# Tuning a minibinder against an MmcQ/YjbR family protein

The target is a DNA-binding protein of the MmcQ/YjbR family, from the Terrabacteria group.

Target sequence: MAHPRMYDEDDPLLARVREVCLALPESAEVESWGRPTFRAGKKIFAVYGASGEDSHALIVKPDPAERDALVDDPRFFSPPYFGPSGWLALDLDAAAPDWDEVTELATDSYRQVALVRMLKALDA

Starting binder sequence: SEKRRREIEDMASALAQLTLAVGMAISSTVKLLKQGVGLIEAIEIFEDYLEEALKDFVEIVEELAQQ

Structure prediction before any mutation:
């Protein structure tokens, strides 16, 4: 069964998210559950689209040391149905995105799931 | 042993990925229901989403087993 798409292909925010996420070693975009997912090999490190709500969010797993500070930041919210698992959503509509910050968040998430060879390539 | 501890951590990581996938499947299904997709069609789509999540999980576990 073909699954409904939950994002616009010409979304300019998605274009920038792709640029950030696909720059990482062995990264790939895979559409799953109607949404763009970004993977380090087989594991997801980012998802574009808010869980069941507004579509302009980037879901990442932040560095655990930074998570408490990000939870207090009004641009971030806990995605429904899997918030306790350590994932946070950044609302890309709340303020103009800081794309250096988005790159850091995506890279931090990538580091938590990537294989050793991928981390070596990143740090080379 | 160190090997056993690593195997447990790798499996826990794979299970955490499955947890994310199920959460996304639920989120996407709820969004479709809110957009007016009928209950029976939503259930069929959700079943496909879970199948995707399980296939992803198996592939992650297979990748780990080949290290």
């Amino acid at each position: 069964m073909a699954h409904p798409r939950m994002y616009d292909e010409d979304d300019p925010l998605l274009a920038r998210v792709r640029e950030v996420c696909l720059a990482l070693p062995e990264s790939a975009e895979v559409e799953s559950w109607g949404r763009p997912t970004f993977r380090a090999g087989k594991k997801i490190f980012a998802v574009y689209g808010a869980s069941g709500e507004d579509s302009h969010a980037l879901i990442v797993k932040p560095d655990p040391a930074e998570r408490d500070a990000l939870v207090d930041d009004p641009r971030f919210f806990s995605p429904p149905y899997f918030g306790p698992s350590g994932w946070l959503a950044l609302d890309l509509d709340a303020a103009a995105p800081d794309w250096d910050e988005v790159t850091e968040l995506a890279t931090d998430s990538y580091r938590q799931v990537a294989l050793v060879r991928m981390l070596k390539a990143l740090d080379a | 042993s160190e090997k056993r501890r690593r195997e447990i951590e790798d499996m826990a990581s794979a299970l955490a990925q499955l947890t994310l996938a199920v959460g996304m499947a639920i989120s996407s299904t709820v969004k479709l229901l809110k957009q007016g997709v009928g209950l029976i069609e939503a259930i069929e789509i959700f079943e496909d989403y879970l199948e995707e999540a399980l296939k992803d999980f198996v592939e992650i576990v297979e990748e780990l087993a080949q290290q």

All structures and outcomes here are computed predictions, with nothing measured in a lab.

## The first helix and its neighbours

The first variant carries Q17R+A21M+I45M, and predicted binding drops sharply from the starting design. Binder Q17 lies against target K43 and I44 and hydrogen-bonds to the I44 backbone. Arginine loses that bond and brings a positive charge close to target K43, a plausible source of the damage. The new methionines keep the old contacts with target W33 and P4, though their effects cannot be separated from the arginine's. The start remains the running best.

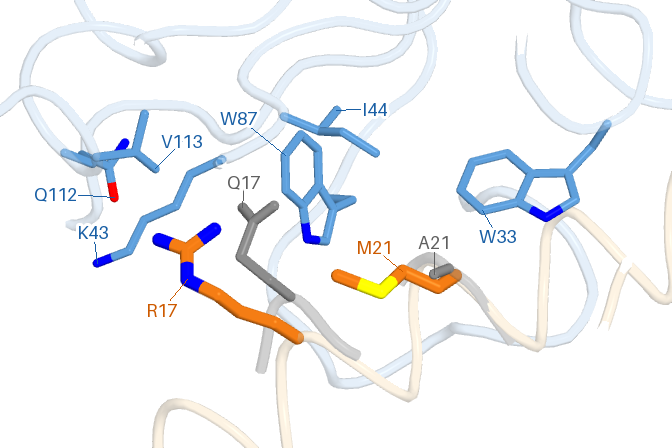
Q17R+A21M near target W33, K43 and I44, with old side chains in gray, new ones in orange and target residues in blue. These views use one predicted model apiece and draw its polar contacts as dashes; the description keeps to bonds found in a majority of the models.

Q17Y+M24Q+V30I is flagged for a large predicted loss of affinity. Tyrosine reaches target W87 but gives up the bond to the target's I44 backbone. Binder M24 sits among target W33, R35, V47 and F82, whereas glutamine keeps only W33, suggesting that a polar amide suits this largely nonpolar pocket poorly. Position 30 still meets target Y81, so the other two mutations are the likelier causes.

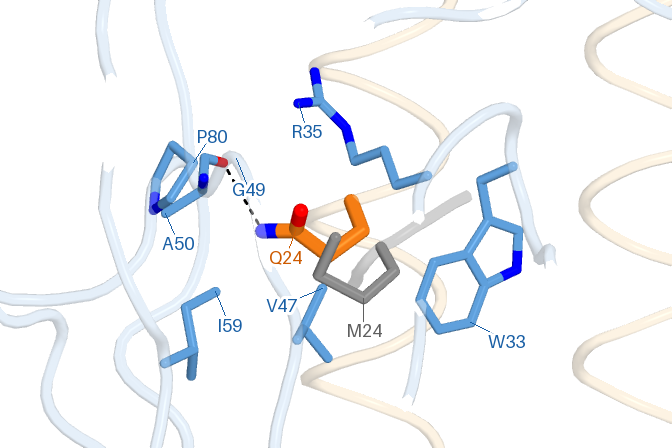
M24Q with target W33, R35, V47 and I59.

With I26V+L32I+I45A, the running best is expected to be roughly matched, and it stays in place. Binder position 26 still touches target Y81, and position 32 still touches target P4 and M6. Alanine at 45 loses target P4 and only grazes H3. These positions appear to tolerate some change in the size and shape of a nonpolar side chain.

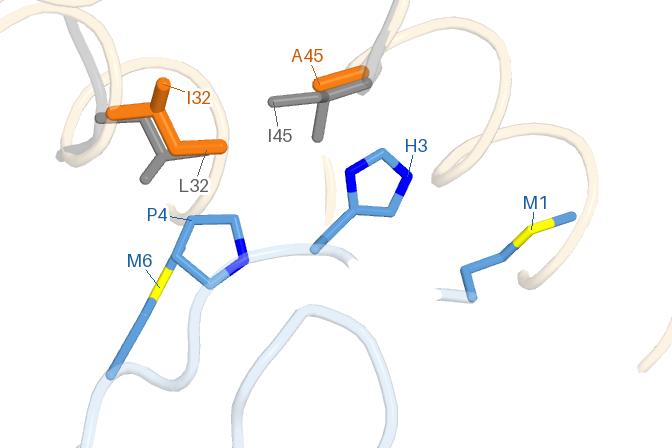
L32I+I45A beside target M1, H3, P4 and M6.

The S28R+D56E+E59Y variant is one to drop, as it is predicted to bind worse. The small binder S28 hydrogen-bonds to target R35 and the W33 backbone; arginine makes neither bond and touches only target M6. Binder E56 preserves the salt bridge to target R39, while Y59 loses the one to target K42. Losing the serine's bonds is a reasonable explanation, but this variant does not isolate it.

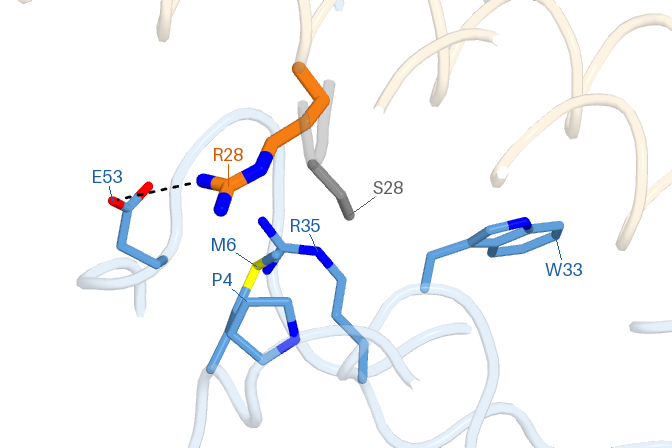
S28R among target M6, W33 and R35.

Modelled binding strength for V22I+S27Q+L32A seems level with the running best, so these mutations are left behind. Binder position 22 has no lasting target contact either way. Glutamine at 27 keeps the serine's hydrogen bond to target R35 and exchanges contact with target S51 for F82. Alanine at 32 lets go of target P4 and M6, which suggests that this patch is dispensable here.

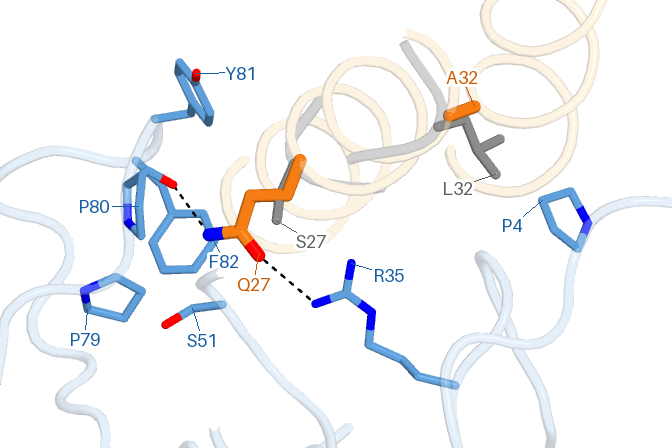
S27Q+L32A with target P4, R35, S51, Y81 and F82.

As for L20M+G23D+Y49K, predicted binding suffers badly. Binder L20 nestles against target I44, F82 and W87, and methionine loses I44. Aspartate at 23 gains a hydrogen bond to the target's G83 backbone but puts a charge beside its F82 ring. Lysine at 49 stays near target H3 and W33, yet the binder's backbone bond to W33 disappears. Any of these changes could contribute.

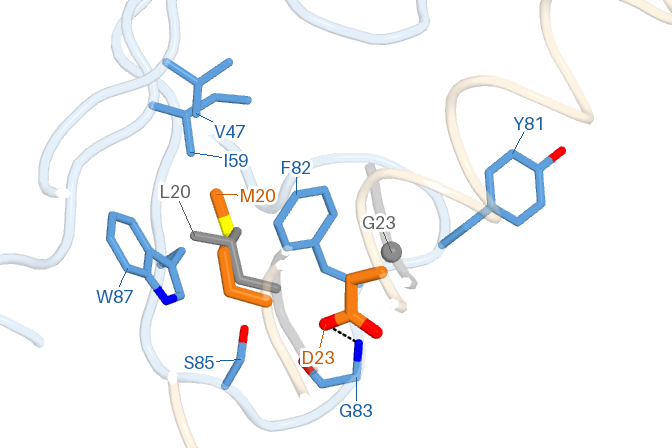
L20M+G23D near target Y81, F82, G83 and W87.

Trying K31R alone leaves predicted binding about steady, and the running best is unchanged. Binder K31 only brushes the target around M6 and R35. Arginine settles against target M6 but also brings its charge near target R35, so better packing and repulsion may offset each other.

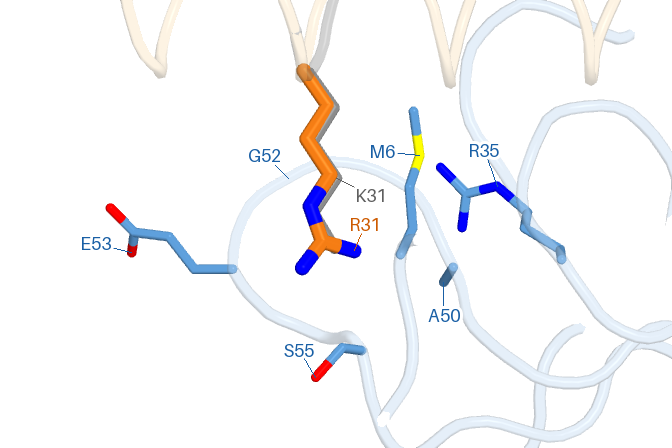
K31R beside target M6, R35 and G52.

## Around target K42, K43 and I44

I60Y is flagged for a predicted loss of affinity. Binder I60, on the second helix, rests against target K42 and K43. Lysine has a long hydrocarbon stem beneath its charged tip, which can make a good partner for isoleucine. Tyrosine gains a hydrogen bond to target K43 but loses K42, and binder Y49 loses its backbone bond to target W33. The new bond apparently fails to make up for the altered fit.

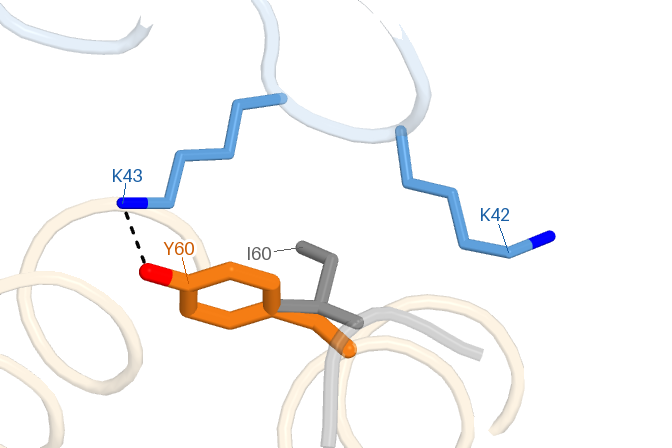
I60Y next to target K42 and K43.

If Q17E+D48H goes ahead, the running best is expected to remain the better binder by a wide margin. The local contacts do not explain this: binder E17 keeps the glutamine's contacts, including the bond to the target's I44 backbone, and H48 still meets target H3. Elsewhere, binder M24 loses target V47 and binder Y49 loses its backbone bond to target W33. Partly burying a charge at 17 may be costly, but D48H could share the blame.

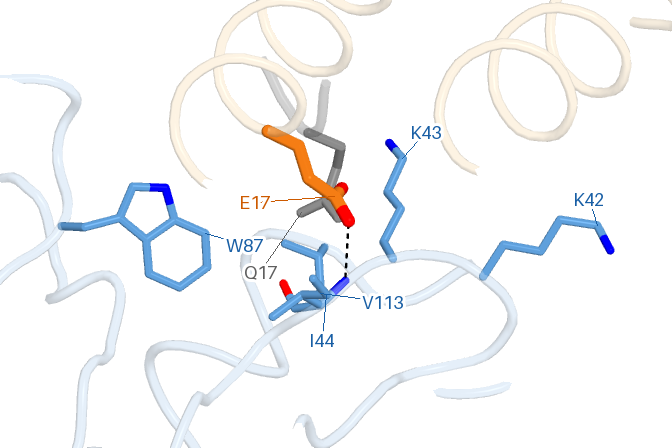
Q17E with target K42, K43, I44 and W87.

The E59D variant is a keeper, with better predicted binding, and becomes the running best. Aspartate is one carbon shorter than glutamate and still touches target K42, though the salt bridge is gone. Meanwhile, binder E63 gains a hydrogen bond to the backbone of that same lysine. Exposed salt bridges often contribute little because water competes for both partners, so the exchange may be favourable.

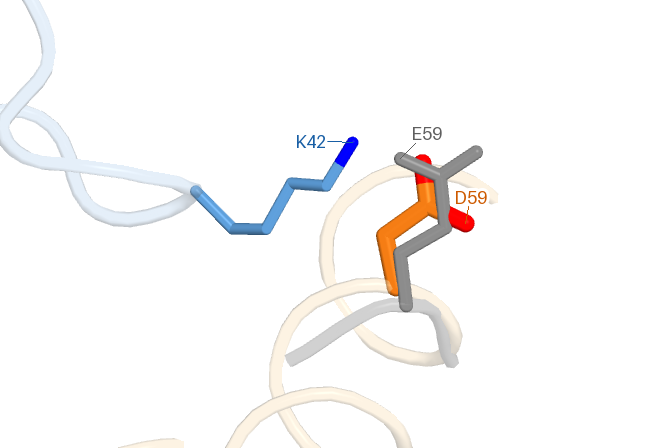
E59D beside target K42.

Computed binding strength for Q17L is far lower than for the new running best. Leucine touches target K43 and W87, but its side chain cannot hydrogen-bond to the target's I44 backbone. The bonds from binder S13 to target K43 and from binder S27 to target R35 also vanish. This single mutation shows that position 17 matters in its own right. Together with the earlier replacements, it suggests that the site prefers a neutral amide able to reach the backbone.

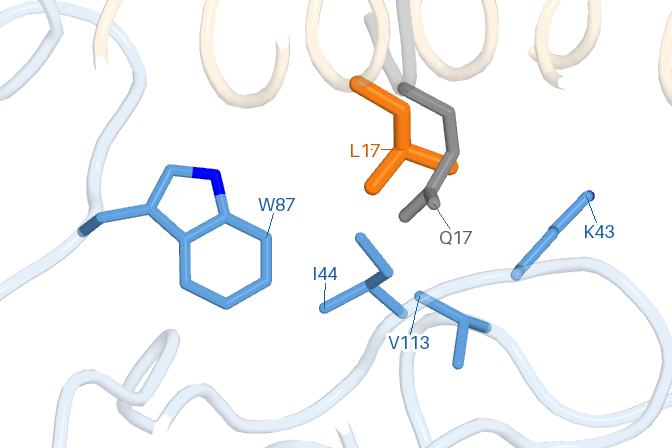
Q17L among target K43, I44, W87 and V113.

## The margins of the interface

In the case of K31Q+E52K, predicted binding improves, and both mutations join E59D in the running best. Binder Q31 lies against target M6 and G52, where lysine made only glancing contact, and it avoids placing a positive charge near target R35. Binder K52 gives up the glutamate's hydrogen bonds to target H3 and the W33 backbone, leaning on W33 instead and approaching the like charge of target R39. The glutamine's gain is easier to rationalize, but neither mutation is tested alone.

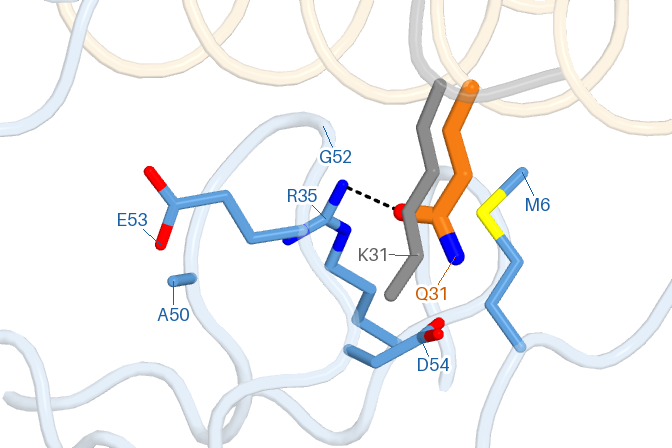
K31Q near target M6, R35 and G52.

When T19G is tried, modelled binding holds about steady, and the mutation is not carried forward. Binder T19 only skims target F82, and glycine has no persistent contact. There seems to be little interaction to lose here.

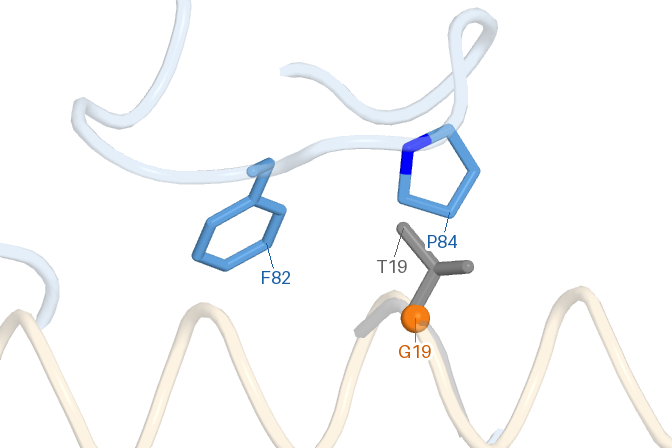
T19G with target F82 and P84.

The flag on I60D is a large predicted loss of affinity. Aspartate forms a salt bridge with target K43 but abandons the isoleucine's packing against target K42 and K43. Farther away, binder Y49 loses its backbone bond to target W33, and binder K52 loses contact with that tryptophan. As with tyrosine at 60, a polar interaction appears to be a poor substitute for a snug fit along the lysines.

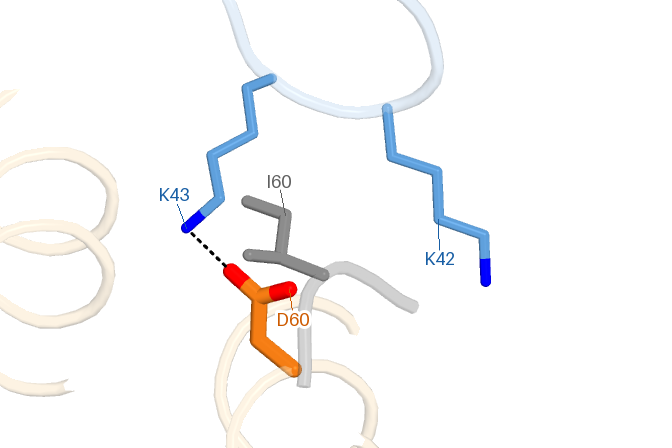
I60D next to target K42 and K43.

## The pocket at target W33, R35 and F82

If L20I+M24E+S28D is introduced, the running best is predicted to stay far ahead. Binder I20 retains target F82 but loses I44 and W87. Binder E24 forms a salt bridge with target R35 and a hydrogen bond with S51, while losing V47. Binder D28 trades the serine's bonds to target W33 and R35 for one to H3. The whole binder shifts, so the new polar contacts may reflect a poorer placement that accommodates the added charges.

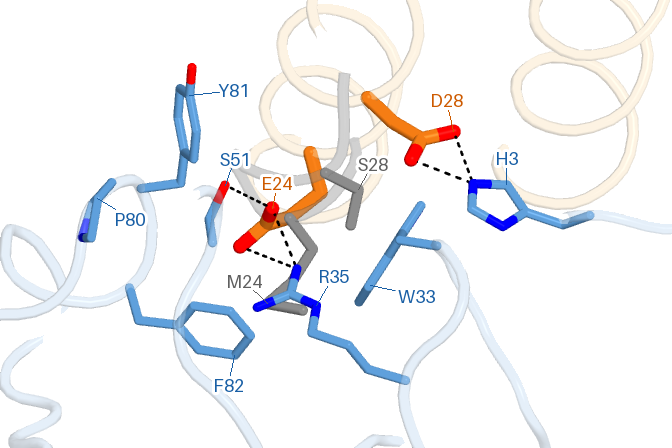
M24E+S28D with target H3, W33, R35, S51 and F82.

The M24L+I43G+D56L variant is kept, as it is predicted to bind better than the running best. Leucine at 24 preserves the methionine's contacts with target W33, R35, V47 and F82, which neither glutamine nor glutamate manages. Binder position 43 has no stable target contact before or after. Leucine at 56 exchanges a salt bridge with target R39 for nonpolar contact with target I44. Binder K52 also gains target S32 and no longer sits close to the charge of target R39. Better nonpolar packing is a plausible reason, though the credit belongs to the three mutations together.

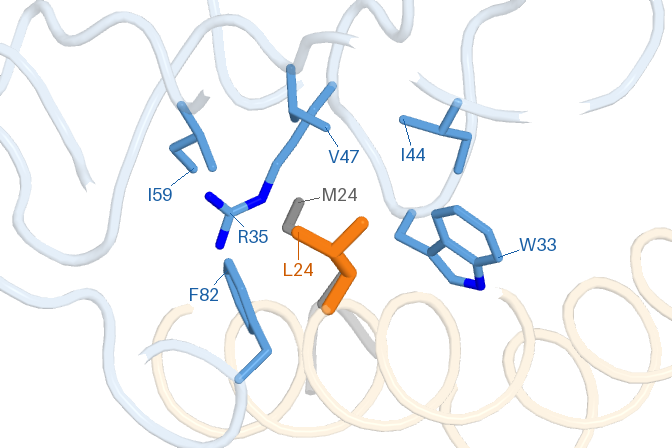
M24L among target W33, R35, V47 and F82.

## The interface as a whole

The overall best design carries M24L+K31Q+I43G+E52K+D56L+E59D. It is predicted to bind far better than the start, and its interface is modelled with confidence.

Final binder sequence: SEKRRREIEDMASALAQLTLAVGLAISSTVQLLKQGVGLIEAGEIFEDYLEKALKLFVDIVEELAQQ

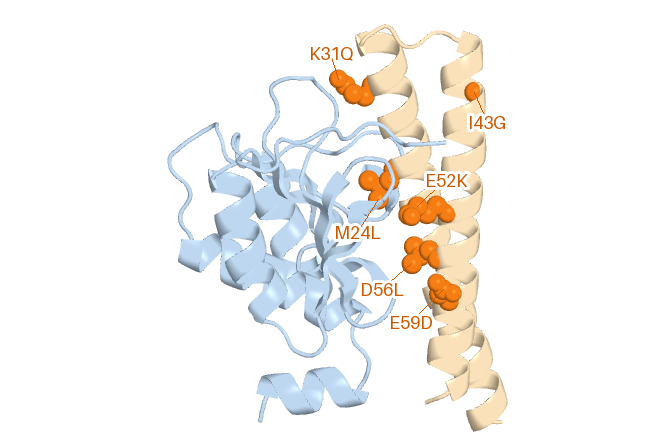
The whole final complex, with the target in pale blue, the binder in pale orange and side chains that differ from the start as orange spheres.

On the binder's first helix, the predictions favor glutamine at 17, hydrogen-bonded to the target's I44 backbone. They also favor leucine at 20 against target I44, F82 and W87, a nonpolar leucine or methionine at 24 in the neighbouring pocket, and a small serine at 28 bonded to target W33 and R35. The evidence for 20, 24 and 28 comes from combined mutations and is less direct. Serine or glutamine can serve at 27, and neutral glutamine appears to suit 31.

On the second helix, the predictions favor isoleucine at 60 against target K42 and K43, with the shorter acid, aspartate, at 59. The best design also keeps binder Y49 beside target H3 and W33, and places binder K52 against target W33 and binder L56 against target I44. Across both helices, positions 19, 22, 26, 32 and 45 appear tolerant of the replacements tried.

The changes to avoid, by these predictions, are replacing binder Q17, putting polar side chains at 24 or 60, and putting charged ones at 28. Although the site is rich in lysine and arginine, adding salt bridges is an unreliable guide: the predictions favor close nonpolar packing supported by well-placed hydrogen bonds to the target's backbone.